# Designing a minibinder for the GCP60 ACB domain

The target is the ACB domain of human Golgi resident protein GCP60.

Target sequence: LEELYGLALRFFKEKDGKAFHPTYEEKLKLVALHKQVLMGPYNPDTCPEVGFFDVLGNDRRREWAALGNMSKEDAMVEFVKLLNRCCHLFST

Starting binder sequence: SEKEEEELFNFLMKKALKYFPNYVREYKEDFMPPGEKELSEEKYEYLIRSFAEESIHSLAKRFGEKALNYEDDFLAMLKEWVANQ

Backbone model:
Amino acid sequence: LEELYGLALRFFKEKDGKAFHPTYEEKLKLVALHKQVLMGPYNPDTCPEVGFFDVLGNDRRREWAALGNMSKEDAMVEFVKLLNRCCHLFST
Amino acid sequence: SEKEEEELFNFLMKKALKYFPNYVREYKEDFMPPGEKELSEEKYEYLIRSFAEESIHSLAKRFGEKALNYEDDFLAMLKEWVANQ
């Protein structure tokens, strides 16, 4: 699983904005899932504060928080699944 | 009025661009390999454009779809702000 996730993450980093064009909402979800993999569930006590007017930061925080207690392994699976849906050619 | 709406979105955009340093820092922390020290100029320019696009969509979501009409203005504002840092 971690090897597959690593390949998917590399694809996201290298192809976003080039051959890979997720919608705004899809990108928010991919970023949130990667945060869950790296740091686990959203914890407001340890995360940097996001100002009221930092609209993108607030959206990212909200998406990460929405994952709840999703496990690292489940977040990896959901990332790969969402990436495959966004990249139709990849999931022929 | 239309002038008051424009002034509101200019205010919101000026506030929203302040998250850009955090956006760049999070990219470096979350997506760059260990040991990689600097963003390429190409990637940094991409982050500027992607931040503007994503932020305008966030503004539209919270303050109305007319925000989408300001994407080019926001990008120009962000580029000027970055150049003065």

Every structure and binding effect here is computed rather than measured.

## Helix 2 and its neighbours near target Y24 and V55

Problem: In the starting design, the first parent, binder Y27 grazes target K13, and binder R62 hydrogen-bonds to the backbone of target F52. What does Y27E/R62F do?

Solution: It is predicted to weaken binding greatly, so the parent stays. The mutant cannot be placed reliably on the target, and neither substitution can be singled out.

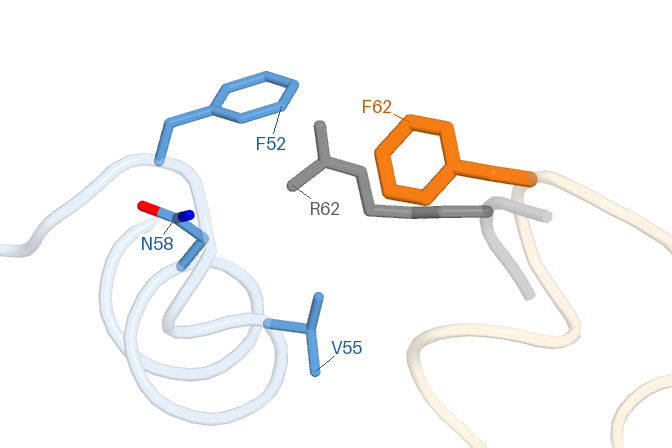
R62F near target F52, V55 and N58, with the old side chain gray, the new one orange and target residues blue. In every panel, a dashed line is a polar contact in that particular model; the text counts only contacts that most of the models share.

Problem: Binder H57 rests against target Y24, while binder S58 hydrogen-bonds to target Y24 and D59 and touches V55. How does H57E/S58A fare?

Solution: The mutant outperforms in silico and becomes the parent. E57 still meets target Y24, and A58 keeps target V55 without the hydrogen bonds. Binder K61 now reaches target Y24, and binder E42 pairs with target K18. Helix-favoring alanine may suit this partly nonpolar patch, though either substitution could be responsible.

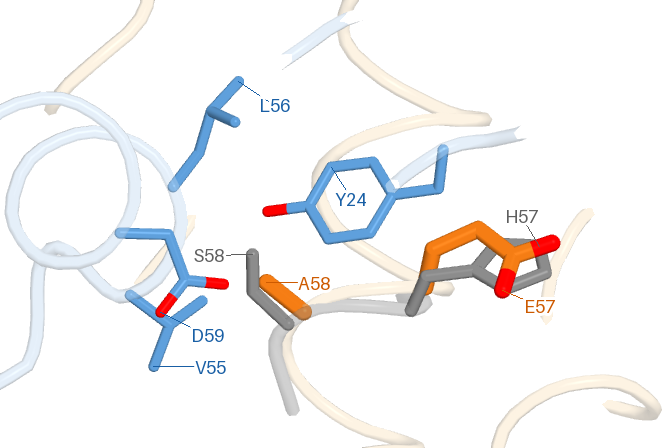
H57E/S58A beside target Y24, V55, L56 and D59.

## The target's K13–K18 stretch and F53

Problem: Binder K43 hydrogen-bonds to the backbone of target K13, and binder Y46 to target D16 and K27. What follows from K43W/Y46R?

Solution: Predicted binding is about unchanged, and the parent is kept. W43 lies against target K13, while R46 bonds to the backbone of target E14 and D16. Repulsion between R46 and target K18 may offset any gain.

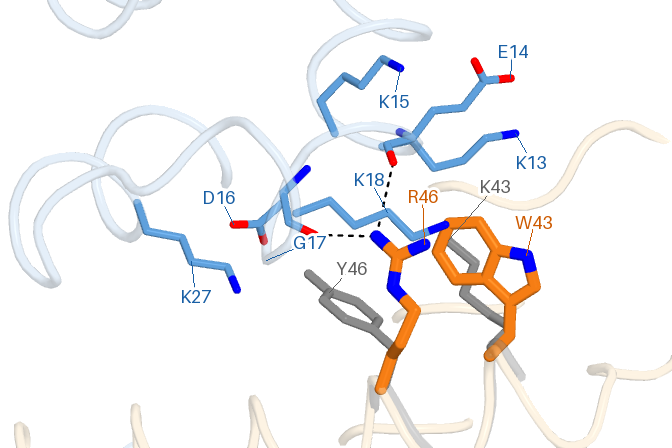
K43W/Y46R with target K13 through K18 and K27.

Problem: Binder E6 has no lasting target contact, and binder K15 leans on target F53. Does E6L/K15R matter?

Solution: The mutant matches the parent in silico and is not adopted. L6 finds no steady partner either. R15 keeps target F53, plausibly because arginine, like lysine, offers the ring a long carbon stem.

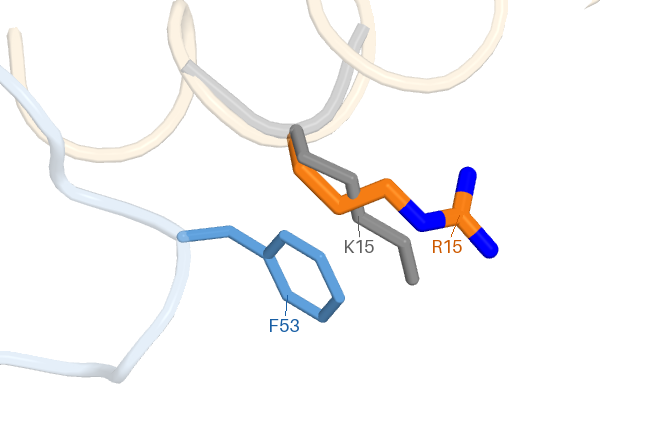
K15R beside target F53.

Problem: Binder K15 touches target F53, while binder Y46 bonds to target D16 and K27 and contacts G17. What about K15F/Y46W?

Solution: The mutant is expected to bind about as well, and the parent stays. F15 meets target F53 and W46 meets target D16, but the tyrosine's hydrogen bonds vanish. They may be dispensable, or F15 may compensate.

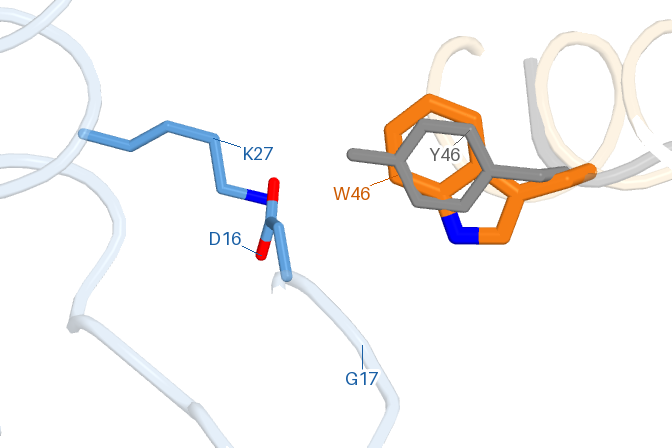
Y46W with target D16, G17 and K27.

## Helix 2's salt bridges and the target's F53–L56 patch

Problem: Binder E54 lies against target Y24, K27 and L56, forming salt bridges with K27 and R60. What is the effect of E54M?

Solution: It is predicted to impair binding and is dropped. Methionine fits against the same neighbours but cannot form salt bridges, which suggests that the negative charge matters beside these basic target residues.

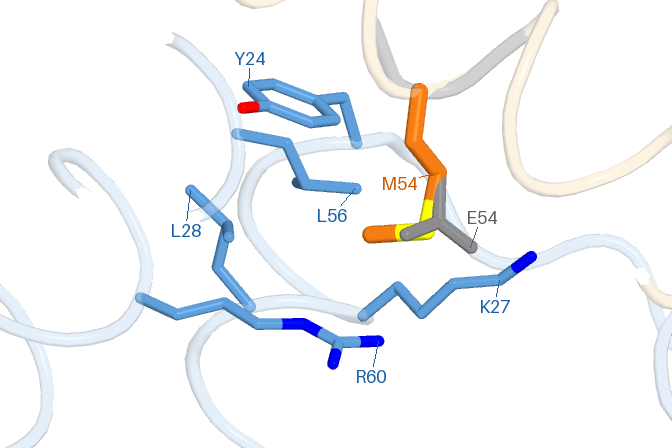
E54M among target Y24, K27, L28, L56 and R60.

Problem: Binder K61 touches target Y24 and pairs with target E25 and D59. Binder R62 now pairs with target D59 and bonds to the backbone of target V55, close to the target's own R62. How does K61H/R62Y compare?

Solution: A far weaker binder is expected, so the parent stands. No dependable complex emerges. Losing both positive charges beside acidic target residues is a possible cause.

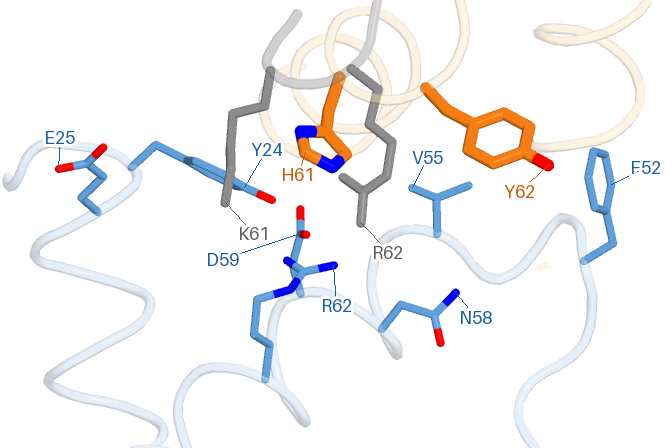
K61H/R62Y near target Y24, E25, V55, D59 and R62.

Problem: Binder K15 contacts target F53, and binder S55 only brushes target V55 and L56. What does K15Y/S55T do?

Solution: The mutant underperforms in silico and is set aside. T55 remains marginal. Y15 touches target F53, but binder F11 and L12 lose that ring, so tyrosine may displace its neighbours, though its effect is not isolated.

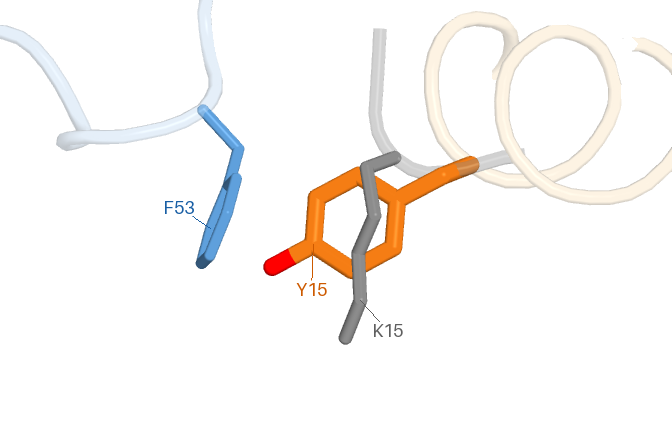
K15Y beside target F53.

Problem: Binder K15 sits against target F53, and binder R62 engages target V55 and D59. What happens with K15I/R62L?

Solution: The pair is predicted to impair binding severely and is discarded. The mutant's placement is too uncertain for contacts to explain why.

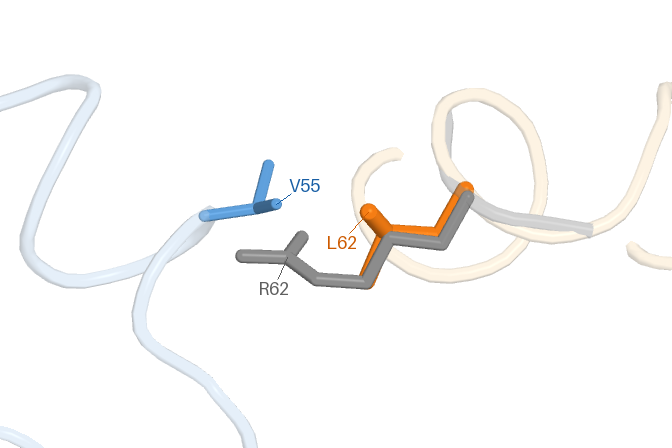
R62L near target V55, with the old binder overlaid on the new pose.

## The rim at target K13

Problem: Binder K43 donates a hydrogen bond to the backbone of target K13. What comes of reversing its charge with K43E?

Solution: This is predicted to strengthen binding, and the mutant becomes the parent. E43 hardly reaches target K13, so no new bond explains the gain. Replacing a positive charge near the target's lysines may improve the overall electrostatics.

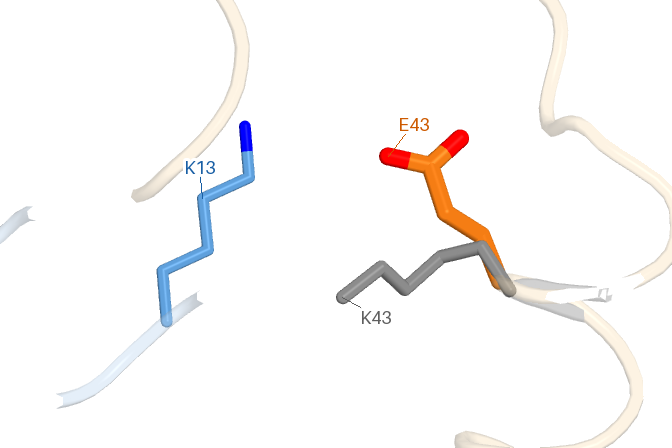
K43E beside target K13.

## Helix 1 along target F53–G57

Problem: Binder K15 touches target F53, and binder A16 skims target F53 and V55. How does K15Y/A16N fare?

Solution: It is expected to be a weaker binder and is not kept. N16 bonds to the backbone of target F53 and V55, and Y15 meets the F53 ring. Binder F11 and L12 again lose that ring, which may outweigh the new bonds.

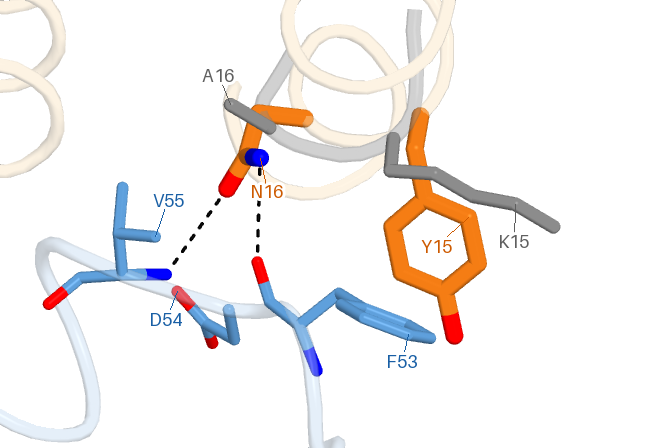
K15Y/A16N with target F53, D54 and V55.

Problem: Binder Y19 covers target D54 and G57, and binder L59 contacts target V55. What does Y19Q/L59I change?

Solution: Predicted binding holds level, and the parent remains. Q19 keeps only target D54, and I59 scarcely reaches target V55. Gains elsewhere, including a salt bridge from binder E43 to target K13, may balance the losses.

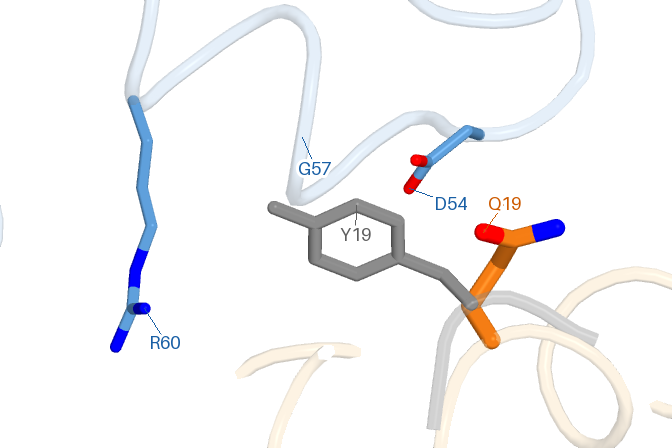
Y19Q near target D54, G57 and R60.

Problem: Binder A16 lightly touches target F53 and V55, and binder R25 grazes target P48. What about A16Q/R25E?

Solution: The mutant slightly outperforms in silico and becomes the parent. Q16 hydrogen-bonds to target D54 and the V55 backbone. E25 has no steady partner, but neighbouring binder E26 gains a salt bridge with target K35. Glutamine's polar reach is a plausible benefit, although either substitution may contribute.

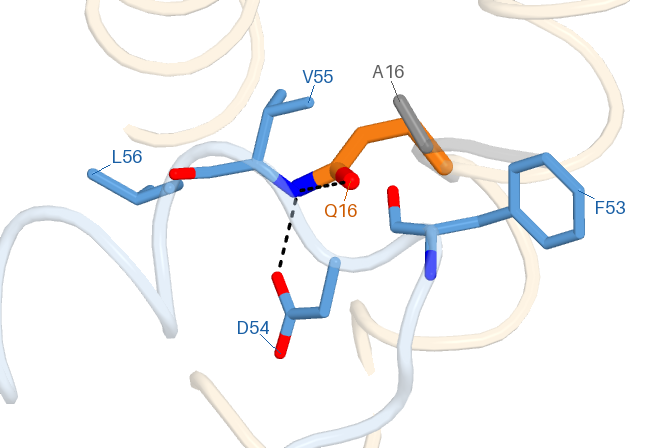
A16Q with target F53, D54, V55 and L56.

## The surface around target H34 and K35

Problem: Binder D30 pairs with target K35, touches L38 and makes a backbone hydrogen bond to H34, while binder K15 meets target F53. What does K15Y/D30L do?

Solution: It is predicted to weaken binding, so the parent is retained. L30 keeps the backbone bond but loses the salt bridge. Y15 contacts target F53, while binder F11 loses it and binder Q16 loses its hydrogen bonds. Either site could account for the decline.

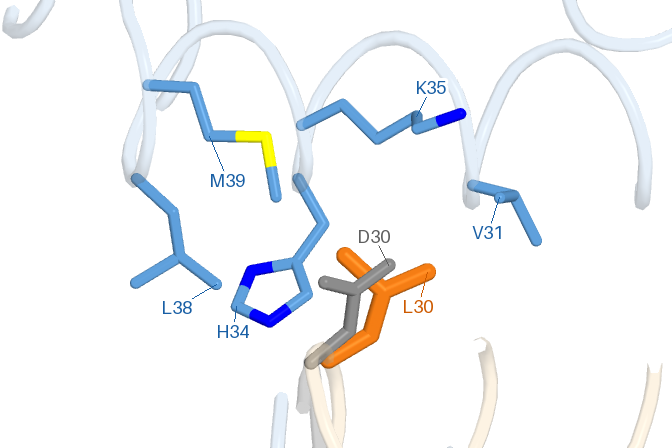
D30L among target V31, H34, K35, L38 and M39.

## Helix 2 opposite target D59 and R60

Problem: Binder R62 engages target V55 and D59 while lying near target R62. What does R62I do alone?

Solution: The mutant performs like the parent in silico and is not carried forward. I62 merely brushes target V55. Relief of repulsion between the arginines may offset the lost bonds, so losing binder R62 does not by itself explain the earlier double mutants.

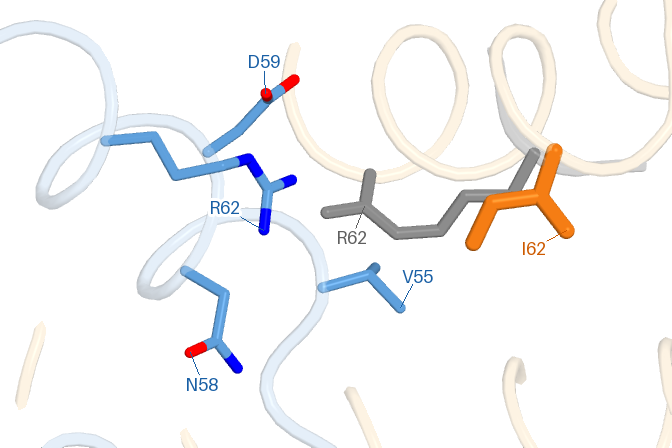
R62I near target V55, N58, D59 and R62.

Problem: Binder E54 bridges target K27 and R60 and touches Y24 and L56. How does E54K compare?

Solution: It underperforms drastically in silico, leaving the parent in place. No reliable binding mode is found. Lysine probably repels both basic partners, consistent with the smaller penalty for neutral methionine.

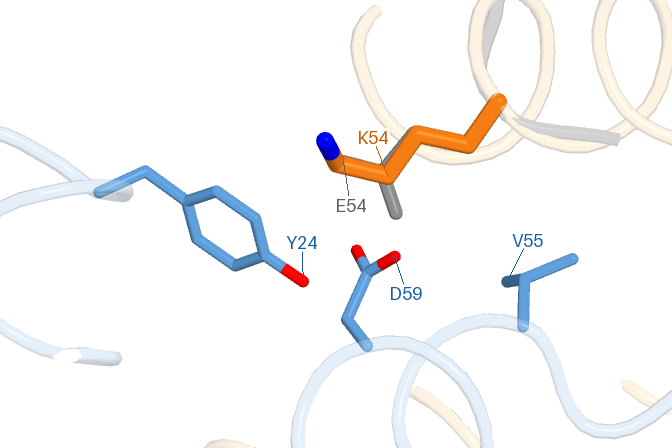
E54K with target Y24, V55 and D59, the old binder superimposed on the new pose.

## The binder loop near target L9–K13

Problem: Binder P33 just reaches target K13, and binder K15 rests on target F53. What follows from K15E/P33W?

Solution: Little change in binding is predicted, and the parent stays. E15 still meets target F53, and W33 lies against target L9 and R10. Binder F31 no longer rests on target K13, so contacts may simply have been traded.

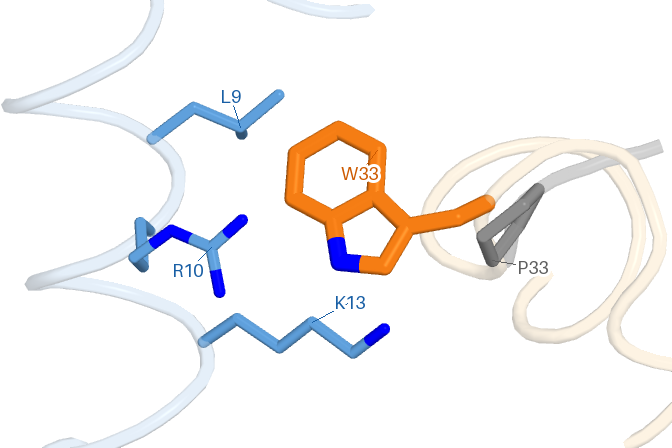
P33W beside target L9, R10 and K13.

## The whole interface

The best design carries A16Q/R25E/K43E/H57E/S58A and is expected to be a far stronger binder than the starting design.

Final binder sequence: SEKEEEELFNFLMKKQLKYFPNYVEEYKEDFMPPGEKELSEEEYEYLIRSFAEESIEALAKRFGEKALNYEDDFLAMLKEWVANQ

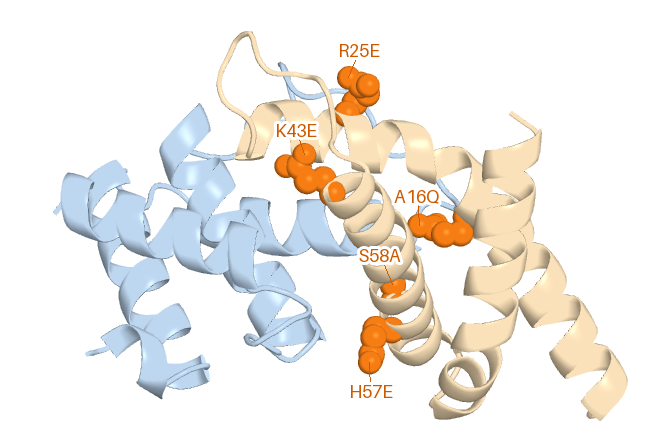
The final complex, with the target pale blue, the binder pale orange and side chains that differ from the start as orange spheres.

The predictions most clearly favor acidic binder residues near the target's basic ones: E54 against target K27 and R60, and glutamate over lysine at binder position 43. Binder E26, D30 and E42 add salt bridges of the same kind, while binder K61 complements target E25 and D59.

Nonpolar contact comes from binder F11 on target F53, binder Y23 and F51 on target L56, and binder F31 among target L9, F12 and H34, although these binder positions are never varied. The predictions also favor a binder with small A58 beside E57 and, slightly, one with hydrogen-bonding Q16 and E25, each judged only as a pair.

They argue against neutralizing or reversing the charge of binder E54. On weaker evidence from double mutants, they also disfavor tyrosine at binder position 15, leucine at 30, and removing the positive charges at 61 and 62 together. Binder position 62 tolerates isoleucine, but every pair placing phenylalanine, tyrosine or leucine there is predicted to weaken binding greatly.